# Shaping a minibinder against a CopG family protein

The target is a bacterial ribbon-helix-helix protein of the CopG family, or possibly one domain of it.

Target sequence: MGKKKLEKNVRNVPITVRLNEEESRYLKNCAAACGLSAAEFMRQLCRGNAPQPVPQTEFWELLNTLYEVHAAFKKCVPYFPSAAEICKEIEQLAVNLQQRFTMPQPFDIENFVGKGEV

The site is a largely helical surface, rich in nonpolar side chains and dotted with glutamates. A 72-residue minibinder meets it mainly through its first and third helices.

Starting binder: QENYSFEELKSKIEILKLFLEVLELAIESESPEKIEKAADKALEEFEKQGDKNSKLYKLLREILEKAKKEAQ

The predicted pose of the binder on its target:
Amino acid sequence: MGKKKLEKNVRNVPITVRLNEEESRYLKNCAAACGLSAAEFMRQLCRGNAPQPVPQTEFWELLNTLYEVHAAFKKCVPYFPSAAEICKEIEQLAVNLQQRFTMPQPFDIENFVGKGEV
Amino acid sequence: QENYSFEELKSKIEILKLFLEVLELAIESESPEKIEKAADKALEEFEKQGDKNSKLYKLLREILEKAKKEAQ
Repeated sequence: MGKKKLEKNVRNVPITVRLNEEESRYLKNCAAACGLSAAEFMRQLCRGNAPQPVPQTEFWELLNTLYEVHAAFKKCVPYFPSAAEICKEIEQLAVNLQQRFTMPQPFDIENFVGKGEV
Repeated sequence: QENYSFEELKSKIEILKLFLEVLELAIESESPEKIEKAADKALEEFEKQGDKNSKLYKLLREILEKAKKEAQ
């Protein structure tokens, strides 16, 4: 026994929380979106950190491709006016992609514990 | 409006590219045979996905029919 535990970041304090299926699934999905285990995700929150979602390369590639296809259809509009409706549908796909694959907002721990420390 | 996985979105983009090819061939006044072959391929791929009730499918079909007609 070399040192007092309090001088190191030793992870030996257990906390048990029971979750229903929906809560458990949500936690696991949030952690996975940040590239973290559920435990690591919770540790970050306890430190006042807001884990950031890791944007997948595939997400950015798809979004860029939607913009390219949109531009190409837009060039067709003078010849085929109905292509303007396709452009609107592609815009909807891009918006929906951004909204659904954008991870939850950062957790604001300061509002939870208040300000005025130090 | 609809939730799409990355795989579903990739499939929709591939369909859009096939329809775009048909429109570009028609704009460039390519042969009717080339336009019809591209149109048939685009429709065949779209029908494989089974998403025939979407607004996008109806719009693409309307544009594709018009492009084929103008190539005649």

Every structure and verdict here comes from computational prediction, not from a laboratory experiment. Each mutant is built on the incumbent, the best design so far, and compared with it. Mutations always refer to the binder.

## 1. Leu23Asn/Leu64Val

Is predicted binding better after Leu23Asn/Leu64Val, or not?

Result: Not. It's worse, so the starting design remains the incumbent. In the first helix, Leu23 rests against target Phe73, Cys76 and Phe80, whereas Asn23 loses Phe73. A polar amide plausibly suits this greasy patch poorly. Position 64 makes no consistent target contact either way, but could still matter through the binder's fold.

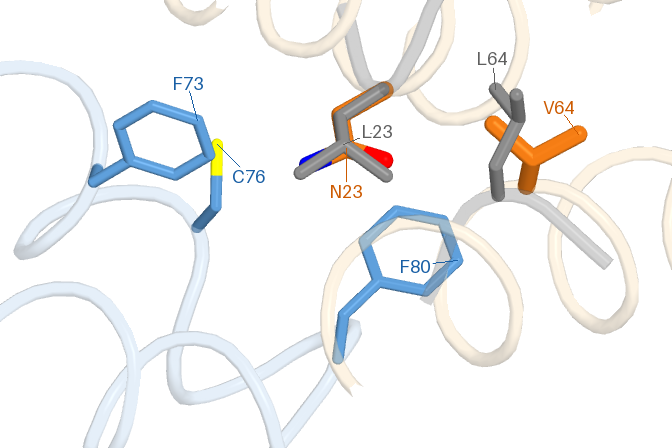
Leu23Asn/Leu64Val near target Phe73, Cys76 and Phe80, with old side chains gray, new ones orange and target residues blue. These views use one predicted model apiece and draw its polar contacts as dashes; only those that persist from model to model count as bonds in the text.

## 2. Leu23Tyr/Leu60Tyr

Does Leu23Tyr/Leu60Tyr confer improved recognition of the target?

Result: No, predicted recognition worsens. Tyr23 keeps the leucine's partners and adds target Ala83 and Ile86. In the third helix, however, Tyr60 gives up Leu60's contact with target Ile86, and binder Ala67 leaves target Phe80. The bulky rings may disturb how the helices sit, though neither can be blamed alone.

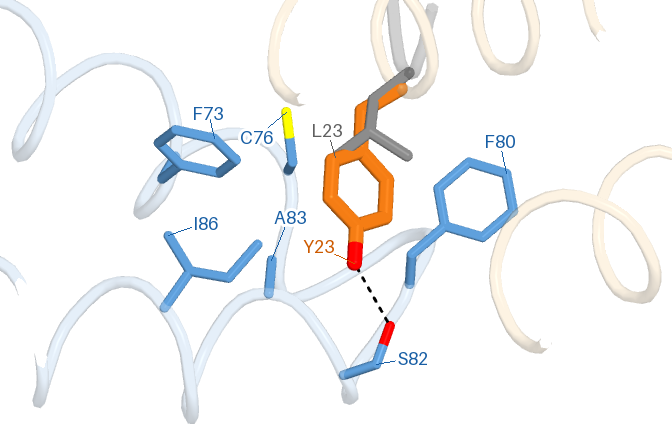
Leu23Tyr with target Phe73, Cys76, Phe80, Ala83 and Ile86.

## 3. Leu23Phe/Lys66Ile

Would Leu23Phe/Lys66Ile make the binder better?

Result: Probably not; it looks far worse. Phe23 keeps the old contacts and reaches target Ile86, which binder Leu59 loses. Ile66 touches target Phe80 just as the lysine does. These contacts hardly explain so large a drop. Leucine may simply fit position 23 best, but each replacement comes with a second mutation.

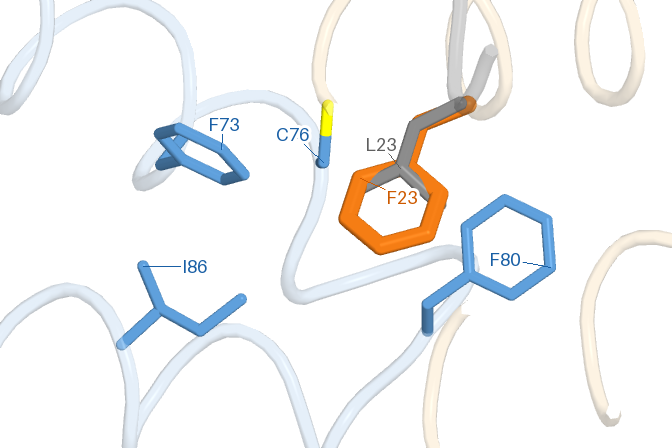
Leu23Phe with target Phe73, Cys76, Phe80 and Ile86.

## 4. Glu24Val

Any predicted binding penalty from Glu24Val?

Result: Yes, a penalty. Neither side chain engages the target consistently, and binder Phe19 even gains a contact with target Ile86, so the contacts leave the cause open. Valine favors helices less than glutamate does, which might unsettle the first helix.

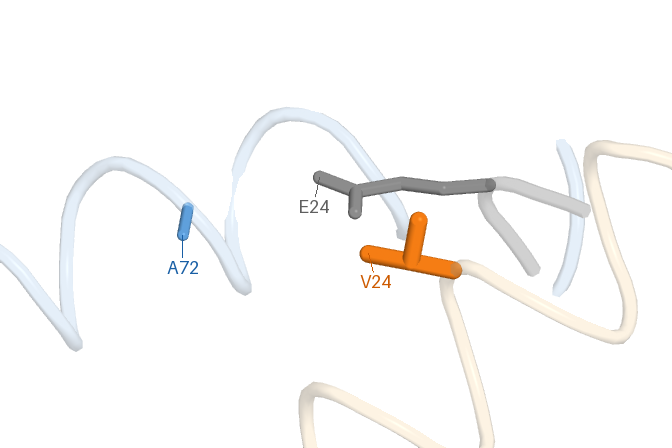
Glu24Val with target Ala72.

## 5. Leu59Gly

Does the Leu59Gly mutant lose affinity for the target?

Result: No, predicted affinity is preserved, and a tie leaves the incumbent in place. Binder Leu59 lies against target Glu85 and Ile86, while glycine only grazes Ile86. Since the whole side chain can go, this packing apparently contributes little.

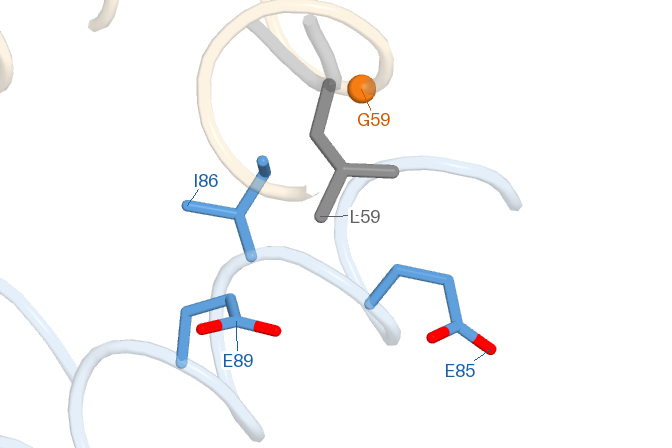
Leu59Gly with target Glu85, Ile86 and Glu89.

## 6. Lys55Pro/Leu59Val

Is Lys55Pro/Leu59Val likely to be harmful to binding?

Result: No, likely neutral. Val59 keeps target Glu85 and Ile86, but Pro55 abandons the lysine's packing and salt bridge with target Glu89. That ion pair looks dispensable, perhaps because water competes well for charges at a protein surface.

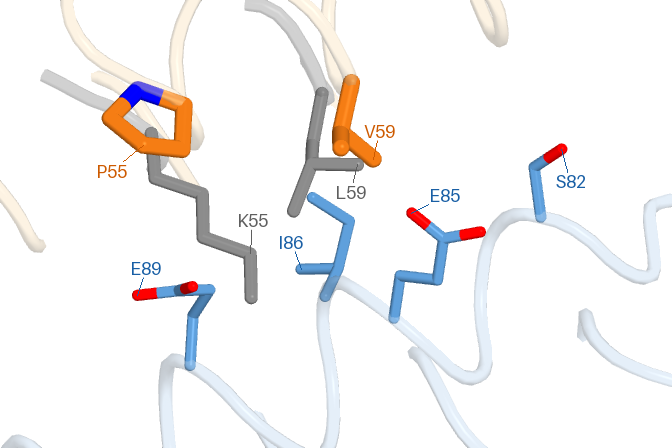
Lys55Pro/Leu59Val with target Ser82, Glu85, Ile86 and Glu89.

## 7. Glu2His/Leu9Thr

Is predicted binding better after Glu2His/Leu9Thr, or not?

Result: Better, yes, and this mutant becomes the incumbent. In the opening loop, Glu2 only brushes target Asn96, whereas His2 settles against target Phe101. In the first helix, Leu9's contacts with target Leu93 and Leu97 give way to Thr9 on target Leu62.

Binder Lys12 takes up target Leu93 as binder Tyr4 leaves it. Binder Ile63 gains target Phe80, and binder Leu59 loses target Ile86. A new ring contact and a smaller side chain may seat the binder better, but the credit cannot be divided.

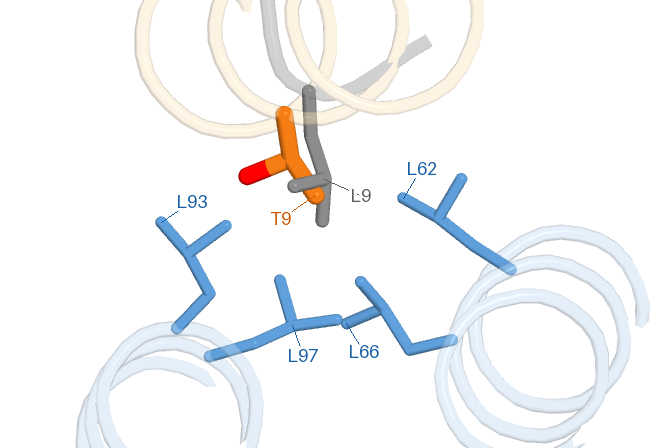
Leu9Thr with target Leu62, Leu66, Leu93 and Leu97.

## 8. Phe6Leu/Leu16Met

Does Phe6Leu/Leu16Met confer improved recognition of the target?

Result: No; predicted recognition is unaffected, and the incumbent stays. Leu6 retains target Phe59, Leu62 and Phe101 but loses Leu97. Met16 retains target Phe73 and Ile90 but loses Val69. Both replacements are hydrophobic, which seems enough to preserve the main packing of the first helix.

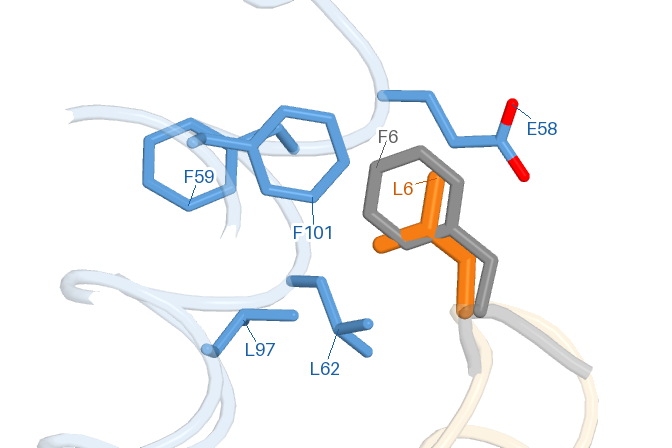
Phe6Leu with target Glu58, Phe59, Leu62, Leu97 and Phe101.

## 9. Leu16Ile/Leu60Phe

Would Leu16Ile/Leu60Phe make the binder better?

Result: Probably not; it looks worse. Ile16 loses target Val69, but so does the tolerated methionine. Phe60 keeps target Ile86, while binder Ile63 slips off target Ala83. Isoleucine's branching near the backbone could be responsible, as could the ring at 60, echoing Tyr60.

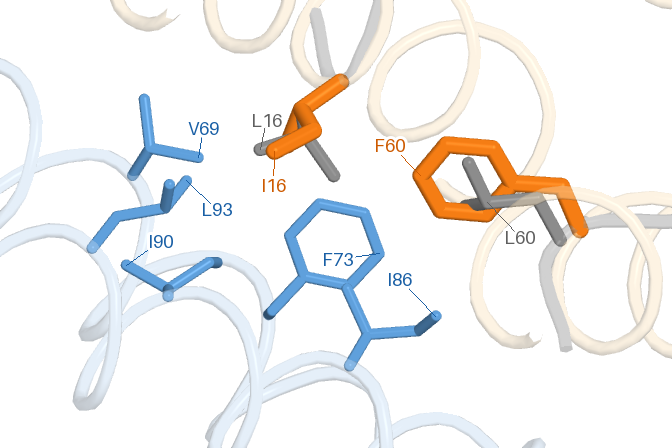
Leu16Ile/Leu60Phe with target Val69, Phe73, Ile86 and Ile90.

## 10. Thr9Asn/Ile63Thr

Any predicted binding penalty from Thr9Asn/Ile63Thr?

Result: None, and no bonus either, so neither mutation is kept. Asn9 touches target Leu97 in place of Leu62. In the third helix, Thr63 keeps target Phe80 and Ile86, loses Ala83 and forms a hydrogen bond to target Ser82. That bond may compensate for the smaller nonpolar surface.

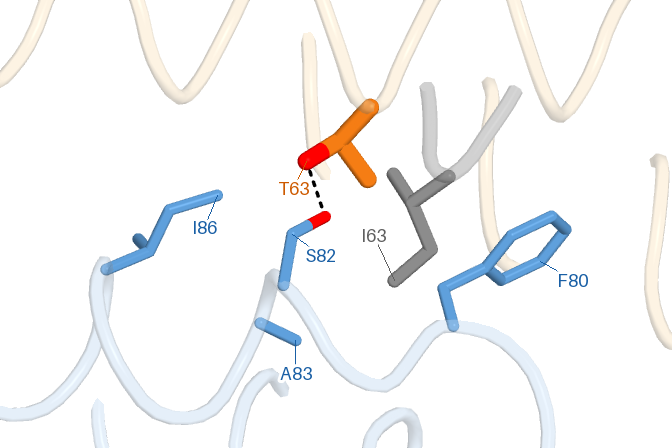
Ile63Thr with target Phe80, Ser82, Ala83 and Ile86.

## 11. Ile63Phe

Does the Ile63Phe mutant lose affinity for the target?

Result: Yes, predicted affinity falls. Ile63 nestles among target Phe80, Ala83 and Ile86, but the ring retains only Phe80. Binder Leu60 also loses target Ile86, and new contacts from binder Phe19 and Leu56 do not rescue the mutant. With threonine tolerated, this spot appears to need a compact side chain.

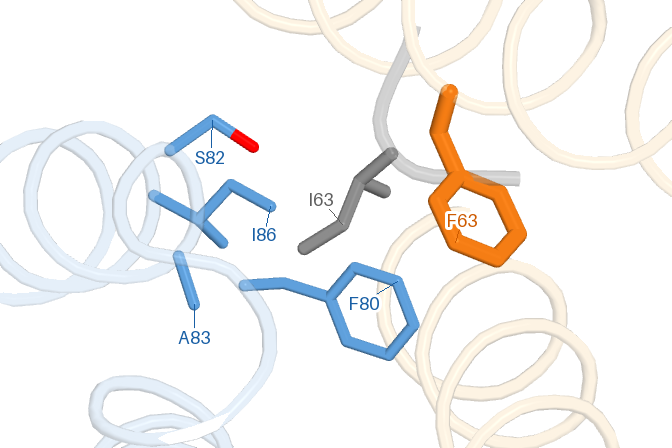
Ile63Phe with target Phe80, Ser82, Ala83 and Ile86.

## 12. Ser5Ala/Leu59Tyr

Is Ser5Ala/Leu59Tyr likely to be harmful to binding?

Result: No, likely neutral, and the incumbent holds. In the opening loop, Ala5 replaces serine's hydrogen bond to target Arg100 with simple packing. Tyr59 extends from target Glu85 to Ile86 and Glu89, while binder Lys55 loses its salt bridge. Position 59 seems indifferent to size, accepting glycine, valine and tyrosine.

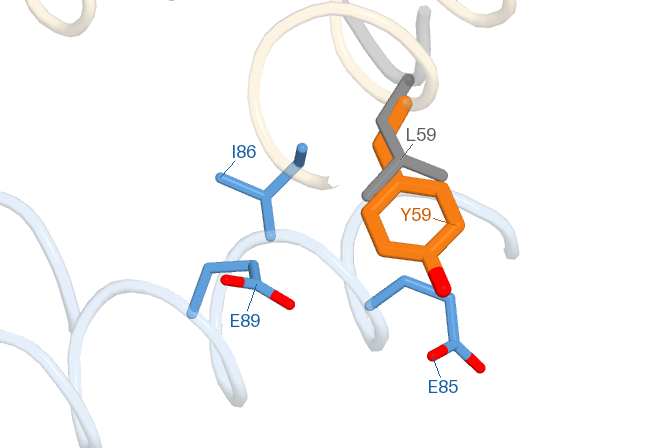
Leu59Tyr with target Glu85, Ile86 and Glu89.

## 13. Phe6Ile

Is predicted binding better after Phe6Ile, or not?

Result: Not better; unchanged, so Phe6 stays. Isoleucine keeps target Leu62 and Phe101, drops Phe59 and Leu97, and picks up Glu58. Together with the leucine mutant, this suggests that a nonpolar group serves here without being aromatic.

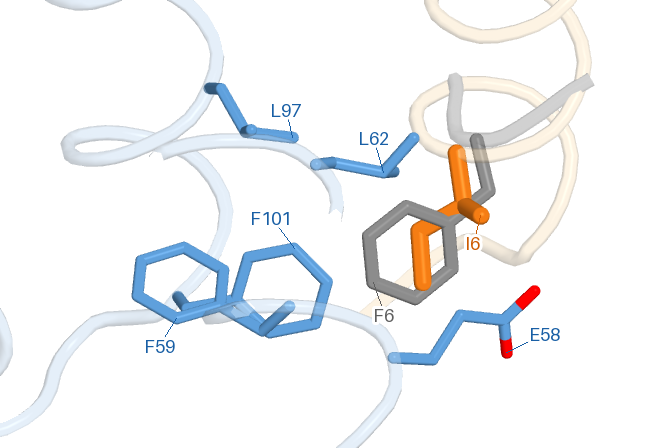
Phe6Ile with target Glu58, Phe59, Leu62, Leu97 and Phe101.

## 14. Lys12Pro/Ala26Gly

Does Lys12Pro/Ala26Gly confer improved recognition of the target?

Result: No, predicted recognition worsens sharply. Pro12 still touches target Leu93, but Gly26 loses alanine's contact with target Phe80, as does binder Ile63. Both mutations fall in the first helix, where proline removes a backbone hydrogen bond and glycine adds flexibility. Either could weaken the helix that carries much of the interface.

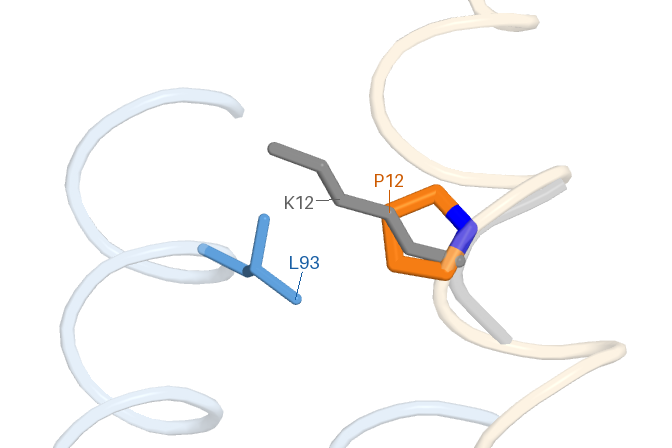
Lys12Pro with target Leu93.

## 15. Leu56Asn/Glu70Trp

Would Leu56Asn/Glu70Trp make the binder better?

Result: Probably not; it looks worse. In the third helix, Trp70 adds target Tyr79 to the glutamate's contact with Phe80, but Asn56 scarcely reaches target Glu89, on which Leu56 rests. Binder Lys10 also loses its salt bridge to target Glu58. The lost leucine or the added bulk could be at fault.

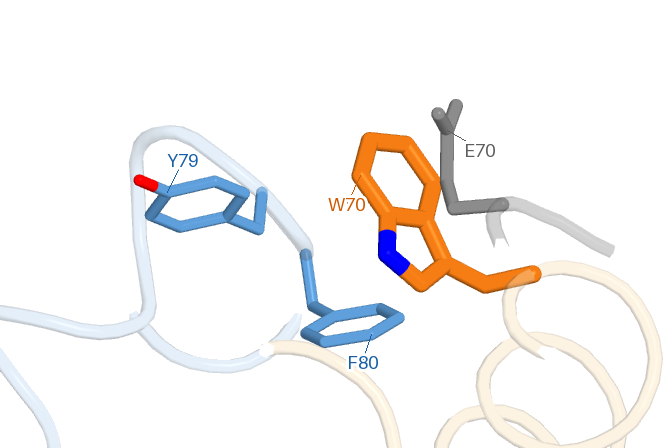
Glu70Trp with target Tyr79 and Phe80.

## 16. Ala26Phe

Any predicted binding penalty from Ala26Phe?

Result: Yes, a large penalty. Both side chains touch target Phe80, but with the ring present, binder Ile63 loses target Ala83 and binder Lys10 loses packing against target Glu58. Position 26 probably has room for little more than a methyl group, which the earlier glycine lacks.

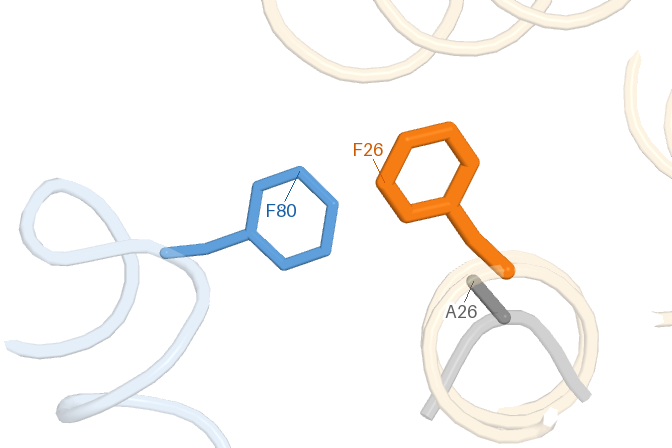
Ala26Phe with target Phe80.

## 17. Ile13Ala

Does the Ile13Ala mutant lose affinity for the target?

Result: No, it gains predicted affinity and becomes the incumbent. Ile13 presses on target Leu62, Thr65 and Leu66, which alanine only skims. Binder Tyr4 regains target Leu93, while binder Lys10 loses target Glu58, salt bridge included. Lost contacts do not explain a gain, but alanine may relieve crowding or stabilize the first helix.

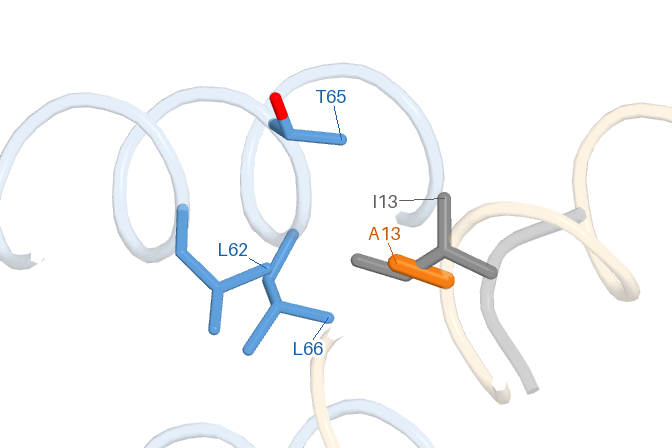
Ile13Ala with target Leu62, Thr65 and Leu66.

## 18. Ser5Thr

Is Ser5Thr likely to be harmful to binding?

Result: No, likely neutral, and Ser5 stays. In this incumbent, serine makes only glancing contact with target Arg100, and threonine does the same. As the alanine mutant also suggests, little seems to depend on this loop side chain.

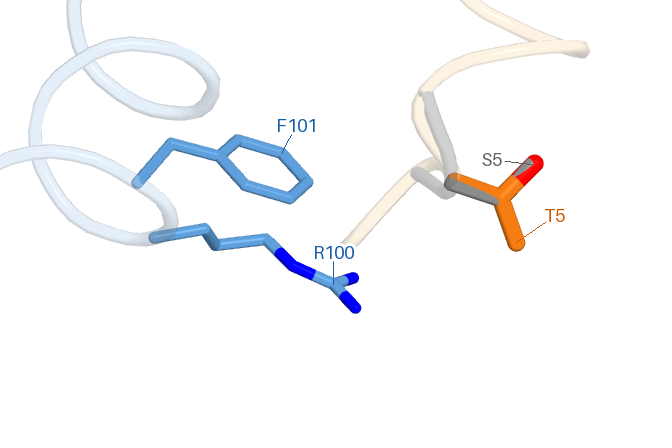
Ser5Thr with target Arg100 and Phe101.

## 19. Ser11Thr

Is predicted binding better after Ser11Thr, or not?

Result: Not better; unchanged, so Ser11 stays. Neither side chain has a lasting target contact from this spot in the first helix, so an extra methyl group presumably has little to affect.

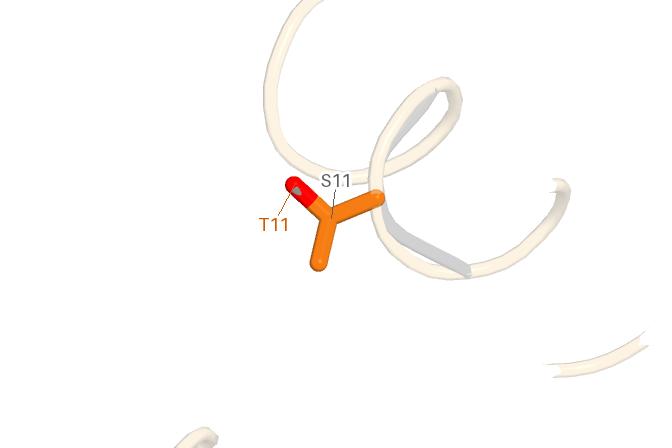
Ser11Thr, with no target residue close enough to be drawn.

## The best design and what the target wants

The best design carries Glu2His/Leu9Thr/Ile13Ala. It is predicted to be far better than the start, with a confidently modelled interface. In this model, binder His2 lies against target Gln92 and makes a backbone hydrogen bond to target Asn96.

Final binder: QHNYSFEETKSKAEILKLFLEVLELAIESESPEKIEKAADKALEEFEKQGDKNSKLYKLLREILEKAKKEAQ

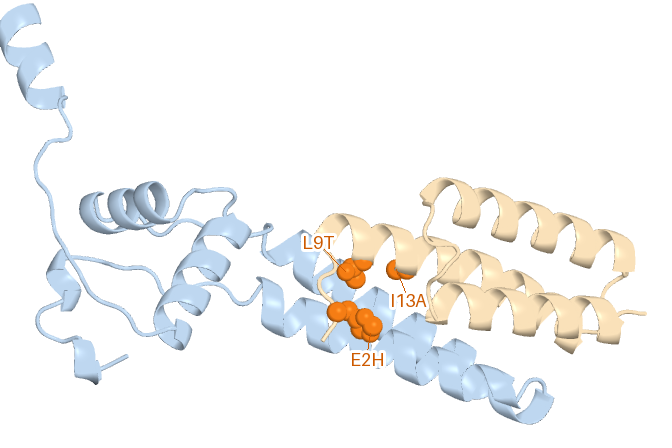
The whole final complex, with the target pale blue, the binder pale orange and side chains that differ from the start as orange spheres.

The predictions favor an unbroken first helix laying nonpolar side chains along the target. Binder position 6 meets the patch around target Leu62 and accepts phenylalanine, leucine or isoleucine. Binder Leu16, Leu20, Leu23 and Ile27 cover the stretch from target Val69 to Phe80, with methionine tolerated at 16, while positions 20 and 27 remain untested. From the third helix, binder Leu60 and a compact residue at 63 meet target Ile86.

Small side chains are favored at several binder positions: alanine at 13, alanine at 26 against target Phe80, and threonine at 9 in company with His2. Binder positions 5 and 59 look permissive, and the salt bridges to target Glu58 and Glu89 appear expendable.

The models argue against phenylalanine at binder positions 26 and 63 and valine at 24. Less certainly, since these come in pairs, they disfavor replacing Leu23, putting rings at 60, or placing proline or glycine in the first helix. On this target they favor side chains that fit the space over those that simply touch more.